Side-chain replacements in a minibinder against a helix-turn-helix protein

The target was a helix-turn-helix type 11 domain-containing protein from Eubacteriales, possibly a single domain of it. Its site combined a helical surface, where alanines lay among charged residues, with a neighbouring stretch of strands. Every structure and effect described here was predicted, and no binding measurements were involved.

Target sequence: MRYSKSYRVLRLYTWLEQRKTISLSGTAADFGIDERTVQRDIADIRAFLADFNTETGKRRTISYNREKDSYVMKIDGM

Starting minibinder, 92 residues: SLELFRELLAAAIEEISKRGFEAEISKSYQSERPNGPTSVLLDVKPKGSSIIDSSLFLMVSMGEIEVDIPTRNDEYYAKLEAALKEAVEAVQ

Structure prediction before any mutation:
Amino acid sequence: MRYSKSYRVLRLYTWLEQRKTISLSGTAADFGIDERTVQRDIADIRAFLADFNTETGKRRTISYNREKDSYVMKIDGM
Amino acid sequence: SLELFRELLAAAIEEISKRGFEAEISKSYQSERPNGPTSVLLDVKPKGSSIIDSSLFLMVSMGEIEVDIPTRNDEYYAKLEAALKEAVEAVQ
Repeated sequence: MRYSKSYRVLRLYTWLEQRKTISLSGTAADFGIDERTVQRDIADIRAFLADFNTETGKRRTISYNREKDSYVMKIDGM
Repeated sequence: SLELFRELLAAAIEEISKRGFEAEISKSYQSERPNGPTSVLLDVKPKGSSIIDSSLFLMVSMGEIEVDIPTRNDEYYAKLEAALKEAVEAVQ
């Protein structure tokens, strides 16, 4: 089954905002896409967040943990 | 800043090349804001390979540098980490 780009981005953002750890390989498998496509989806979200942080004074960032092969969102000032 | 990002990107590509890899920009983002964030995904592969190993993430935002190196190959990670560390040091 194939998911649209917009669906994937919204799903990923929501999971990250809910403090879920997002597996790179697991998400690629679940969406039926390659890992580079997941990385591009995440990069799009990071670009949005960088502008969002500047506009709002918030600090929502996504980092990659190589040991867990996963992404997490960090929200400063929680 | 755009100038810091340009210097960092050039240094990163050079250091990656010195260590036996090729880097190619696969996606970039530059904010419309003055001094806004700039980022790229770099597809990286060993020289002579037709297969991309991984995509590095590199961003400058509010003077801070963010780098992700998602390769699963430990030898490649060590080389790419050294390349990115050298590039970051060169611009600071």

The binder presented a four-stranded sheet. Its Y29, L41, F57 and M59 covered the target helix bearing A43, A47 and A50, while its E66 and D68 formed salt bridges with target R46. Binder P70 rested on target Y64, and the following loop paired R72 with target E35 and D69. Each mutant of the binder was made from, and compared with, the running best, initially this design.

With F57N, in the third strand, computed binding went down. The phenylalanine had lain against target A43 and R46, whereas asparagine only hydrogen-bonded to R46. A polar contact apparently could not substitute for a ring covering the alanine and the arginine's hydrocarbon stem.

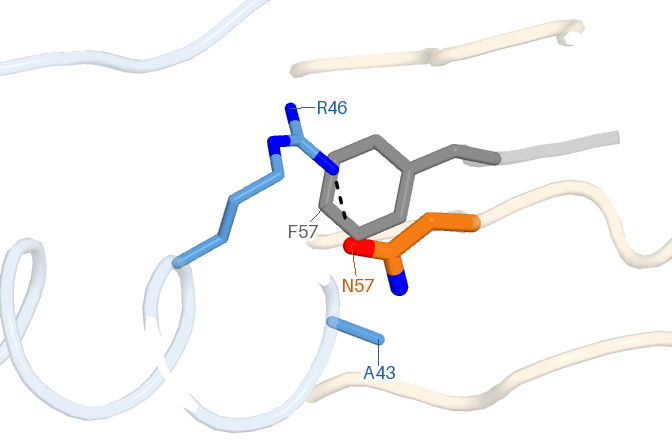
F57N beside target A43 and R46, with the old side chain gray, the new one orange and target residues blue. Dashes in these pictures mark polar contacts in a single prediction; the description keeps to bonds found in a majority of the models.

The loop replacements R72S and N73E sent computed binding far down. Serine lost the salt bridges to target E35 and D69, position 73 lost a marginal contact with target R66, and the binder shifted. Removing a positive charge and adding a negative one near acidic residues was a plausible cause, though neither replacement was tested alone.

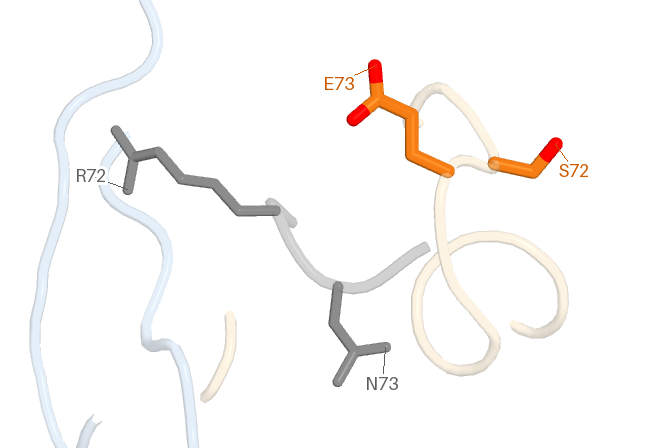
R72S and N73E, with the old binder laid onto the new pose.

Computed binding went up with L56V and P70V, in the third and fourth strands. Position 56 made no lasting target contact in either form, and V70 rested on target Y64 as proline had. Elsewhere, binder S26 gained a hydrogen bond to target R40. Valine suits strands and, unlike proline, has a backbone amide hydrogen, so the sheet may have become more regular. The contributions could not be separated, and both replacements entered the running best.

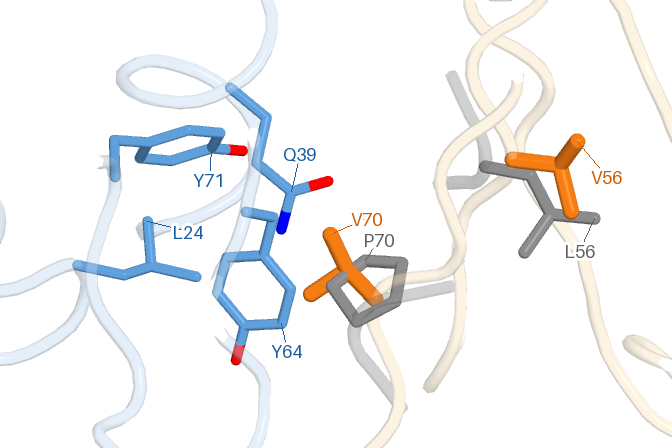
P70V and L56V, with target L24, Q39, Y64 and Y71.

When S39K, in the second strand, was combined with V70I, computed binding went down sharply. Serine had only grazed target A47; lysine lay across A47 and A50 and formed a salt bridge with D51. Isoleucine kept the contact with target Y64. Contacts of binder K27 and Y29 were rearranged, but nothing clearly explained so large a loss.

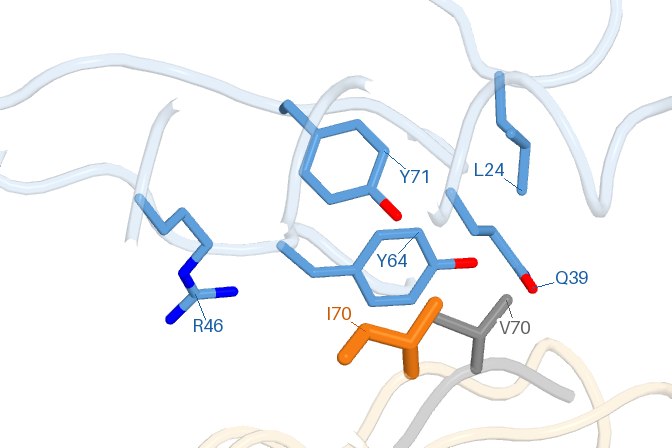
V70I among target L24, Q39, R46, Y64 and Y71.

For S26W in the first strand and S31R in the following loop, computed binding went down. Tryptophan traded the hydrogen bond to target R40 for packing against R36 and R40, and arginine turned a hydrogen bond with target D51 into a salt bridge. Binder K27 lost its packing against target R40 and D44, so the larger residues may have disturbed their neighbours.

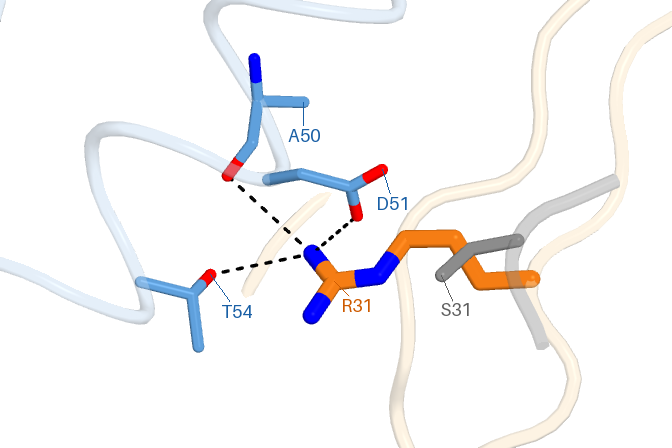
S31R near target A50, D51 and T54.

F57D brought computed binding down. Aspartate formed a salt bridge with target R46 but gave up A43, and binder E66 lost its own bridge to R46. The added acid probably competed for an arginine that already had partners, while sacrificing the ring's nonpolar cover.

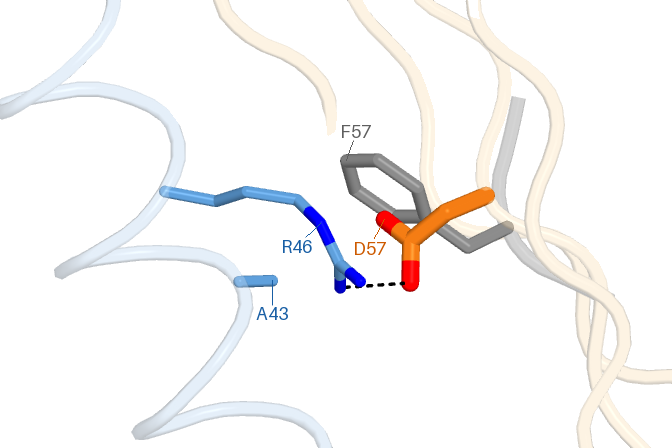
F57D with target A43 and R46.

The mutant carrying K27R and N73D left computed binding about the same. In the first strand, arginine preserved the salt bridge to target D44 and, like lysine, sat near the positive target K5. Position 73 retained a backbone hydrogen bond to target R66, an interaction that need not depend on its side chain.

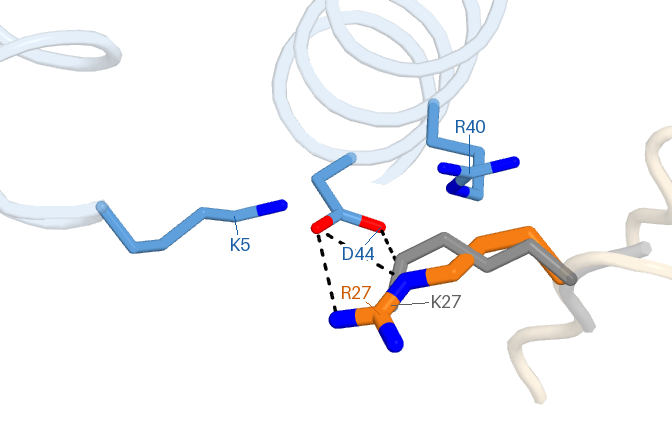
K27R with target K5, R40 and D44.

K27R alone also left computed binding essentially unchanged. The bridge to target D44 and the packing against R40 persisted, suggesting that either positive side chain could serve. The running best kept its lysine.

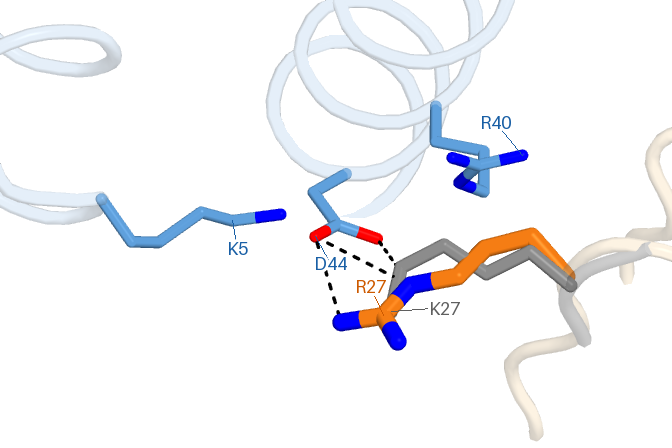
K27R beside target K5, R40 and D44.

Computed binding went down with V70H. Histidine kept valine's contact with target Y64, reached L24, and hydrogen-bonded to Q39, Y64 and D69. The richer contacts did not explain the result, although partly burying a polar ring may cost more in lost hydration than new hydrogen bonds repay.

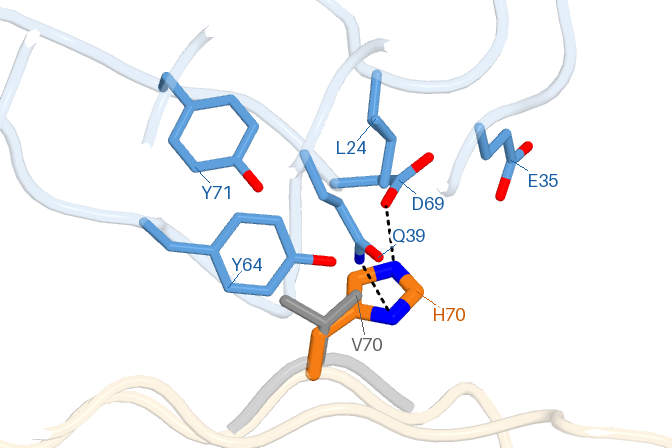
V70H among target L24, E35, Q39, Y64, D69 and Y71.

Together, F57S and V70R took computed binding down. Arginine extended beyond target Y64 to L24 and Q39, but serine lost A43 and scarcely reached R46, which also lost its bridge to binder E66. The result agreed with the earlier losses of F57, though the arginine could have contributed.

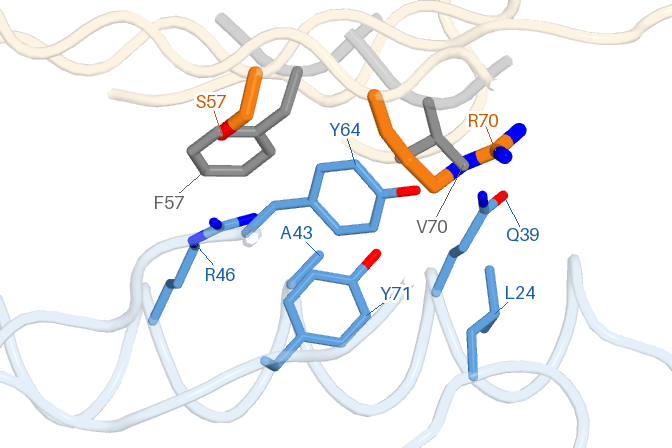
V70R and F57S, with target L24, Q39, A43, R46, Y64 and Y71.

L41W in the second strand, with M62T in a loop, drove computed binding far down. Leucine had contacted target Q39, R40 and A43; tryptophan lost R40, and binder Y29 and S31 lost hydrogen bonds to target D51. Position 62 only brushed target T54 in either form, making the bulky tryptophan the likelier, but unproven, cause.

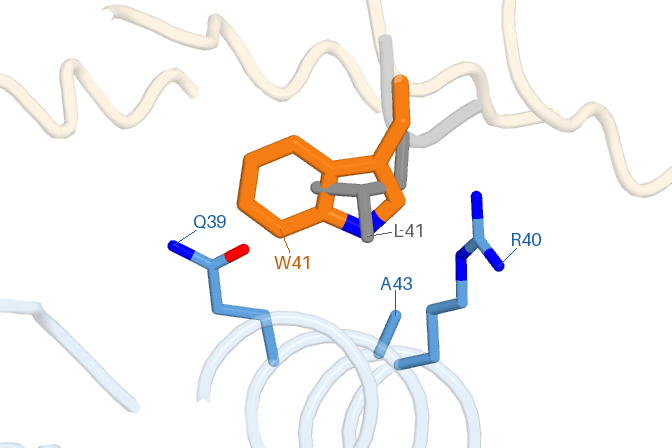
L41W against target Q39, R40 and A43.

With S39F, computed binding went up. Where serine had hardly reached target A47, phenylalanine covered both A43 and A47. Binder P37 and M59 also gained contact with A47, although the hydrogen bonds from binder Y29 and S31 to target D51 disappeared. Alanines leave room on a helix surface, and the ring plausibly filled it with nonpolar contact. S39F joined L56V and P70V in the running best.

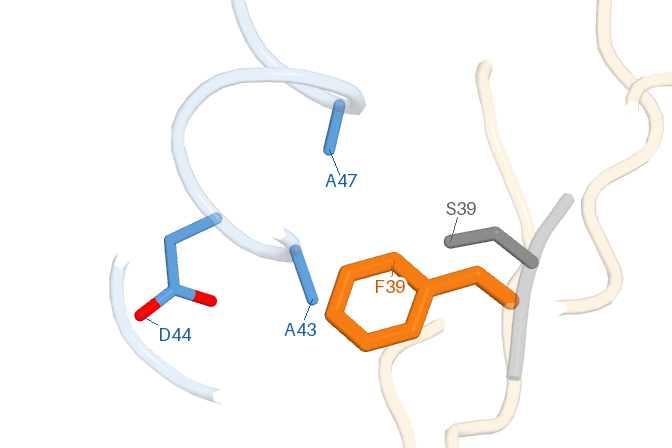
S39F over target A43, D44 and A47.

Computed binding went down steeply with M59Q, in the third strand. Methionine had lain against target R46, A47 and A50, all of which glutamine merely skimmed. Since the two are similar in length, the loss probably reflected a polar amide's poor match to this nonpolar patch.

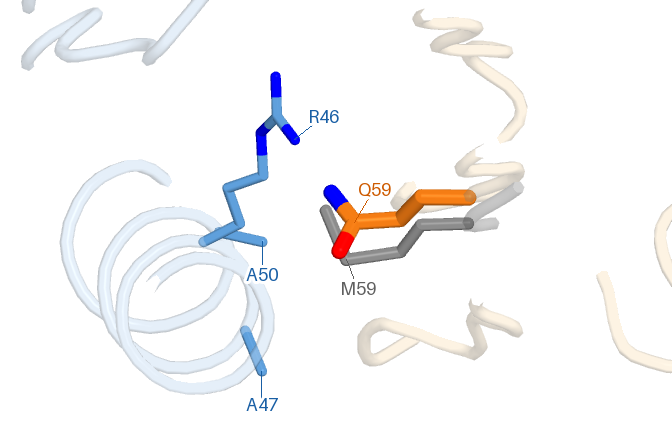
M59Q with target R46, A47 and A50.

D68W, in the fourth strand, made no clear difference to computed binding. Aspartate had formed a salt bridge with target R46 and a hydrogen bond to the backbone of Y64. Tryptophan instead spread over target R46, S63 and Y64, perhaps repaying the lost polar bonds with packing. It was not carried forward.

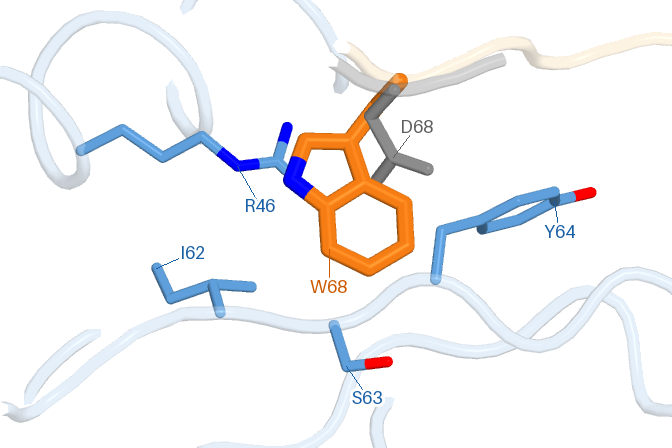
D68W beside target R46, I62, S63 and Y64.

Computed binding held about level with the loop replacement T71S. Threonine had made only glancing contact with target Y64 and R66, and the mutant gained a backbone hydrogen bond to R66. That bond seemingly added little, and threonine was retained.

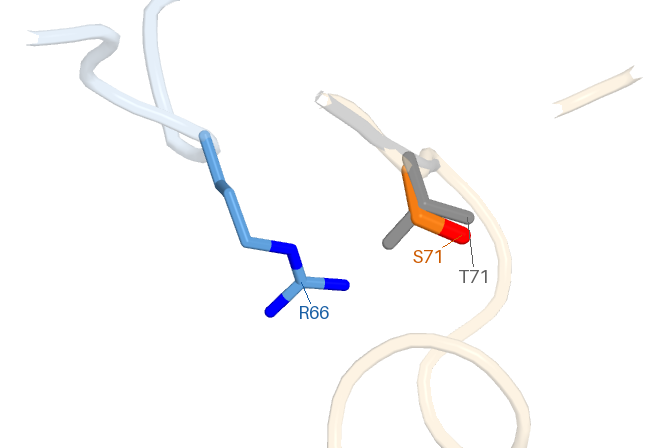
T71S near target R66.

With D68F, computed binding went down. Phenylalanine gave up aspartate's polar bonds and lay against target R46 alone, while binder E66 lost its bridge to that arginine. Unlike tryptophan, it did not pack against target S63 or Y64, which may explain why it failed to compensate.

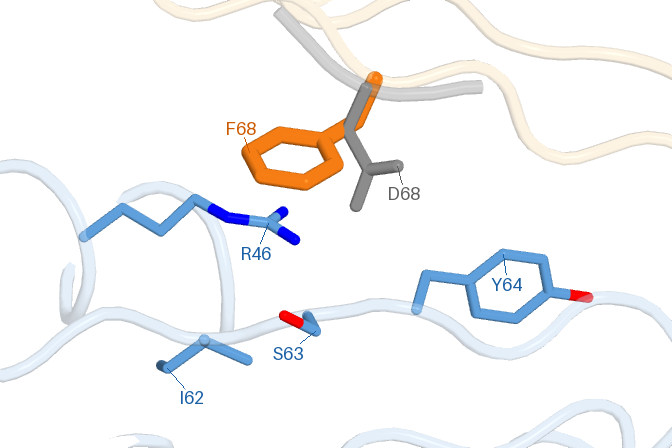
D68F beside target R46, I62, S63 and Y64.

Pairing K27R with M59T sent computed binding a long way down. Arginine kept the bridge to target D44, but threonine lost methionine's contacts with target R46, A47 and A50. Because K27R had been neutral, albeit before S39F, the short, polar residue at position 59 was the probable cause.

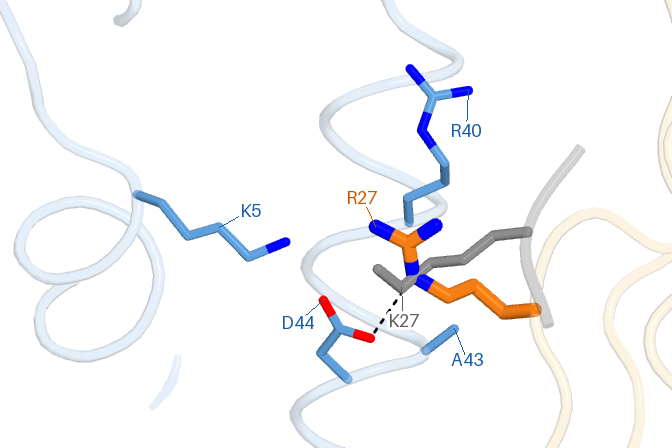
K27R with target K5, R40, A43 and D44.

Computed binding went far down with P37L and D68N. The loop proline had touched target A47, A50 and D51, whereas leucine met only A50. Asparagine reduced the salt bridge with target R46 to a hydrogen bond, and binder F57 and M59 each lost some packing. Either replacement, or both, could have been responsible.

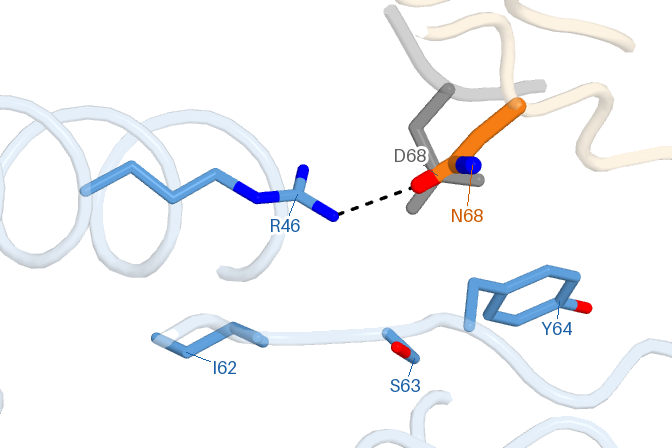
D68N with target R46, I62, S63 and Y64.

The best design overall carried S39F, L56V and P70V. Its computed binding was far above that of the start, and its interface was predicted with confidence.

Final sequence: SLELFRELLAAAIEEISKRGFEAEISKSYQSERPNGPTFVLLDVKPKGSSIIDSSVFLMVSMGEIEVDIVTRNDEYYAKLEAALKEAVEAVQ

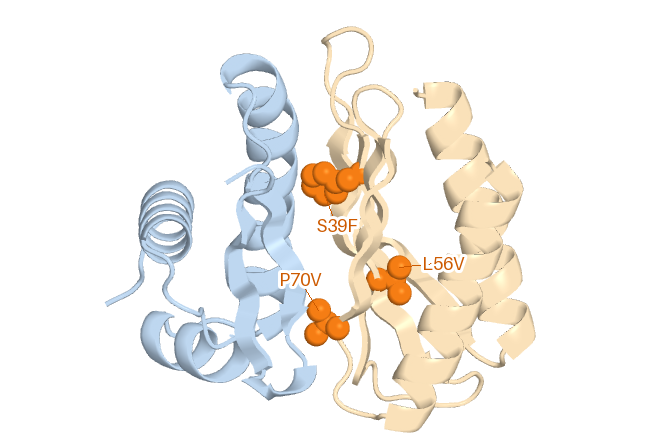
The final complex, with the target pale blue, the binder pale orange and the side chains of S39F, L56V and P70V as orange spheres.

Taken together, the predictions favored a sheet that laid large nonpolar side chains over target A43, A47, A50 and the stem of R46. Binder F39, F57 and M59 carried this centre, each supported by single replacements, and polar residues at 57 or 59 consistently fared worse. Beside target Y64, they favored valine at binder position 70, introduced together with V56, over histidine.

Around that centre, the favored design matched the target's charges, with lysine or arginine at binder position 27 for target D44, binder E66 and D68 for target R46, and binder R72 for target E35 and D69. Tryptophan was tolerated at position 68, but phenylalanine was not. The case for keeping binder P37, L41 and R72 rested on double mutants and was less certain. Above all, the predictions argued against trading nonpolar cover of the target helix for extra hydrogen bonds or salt bridges.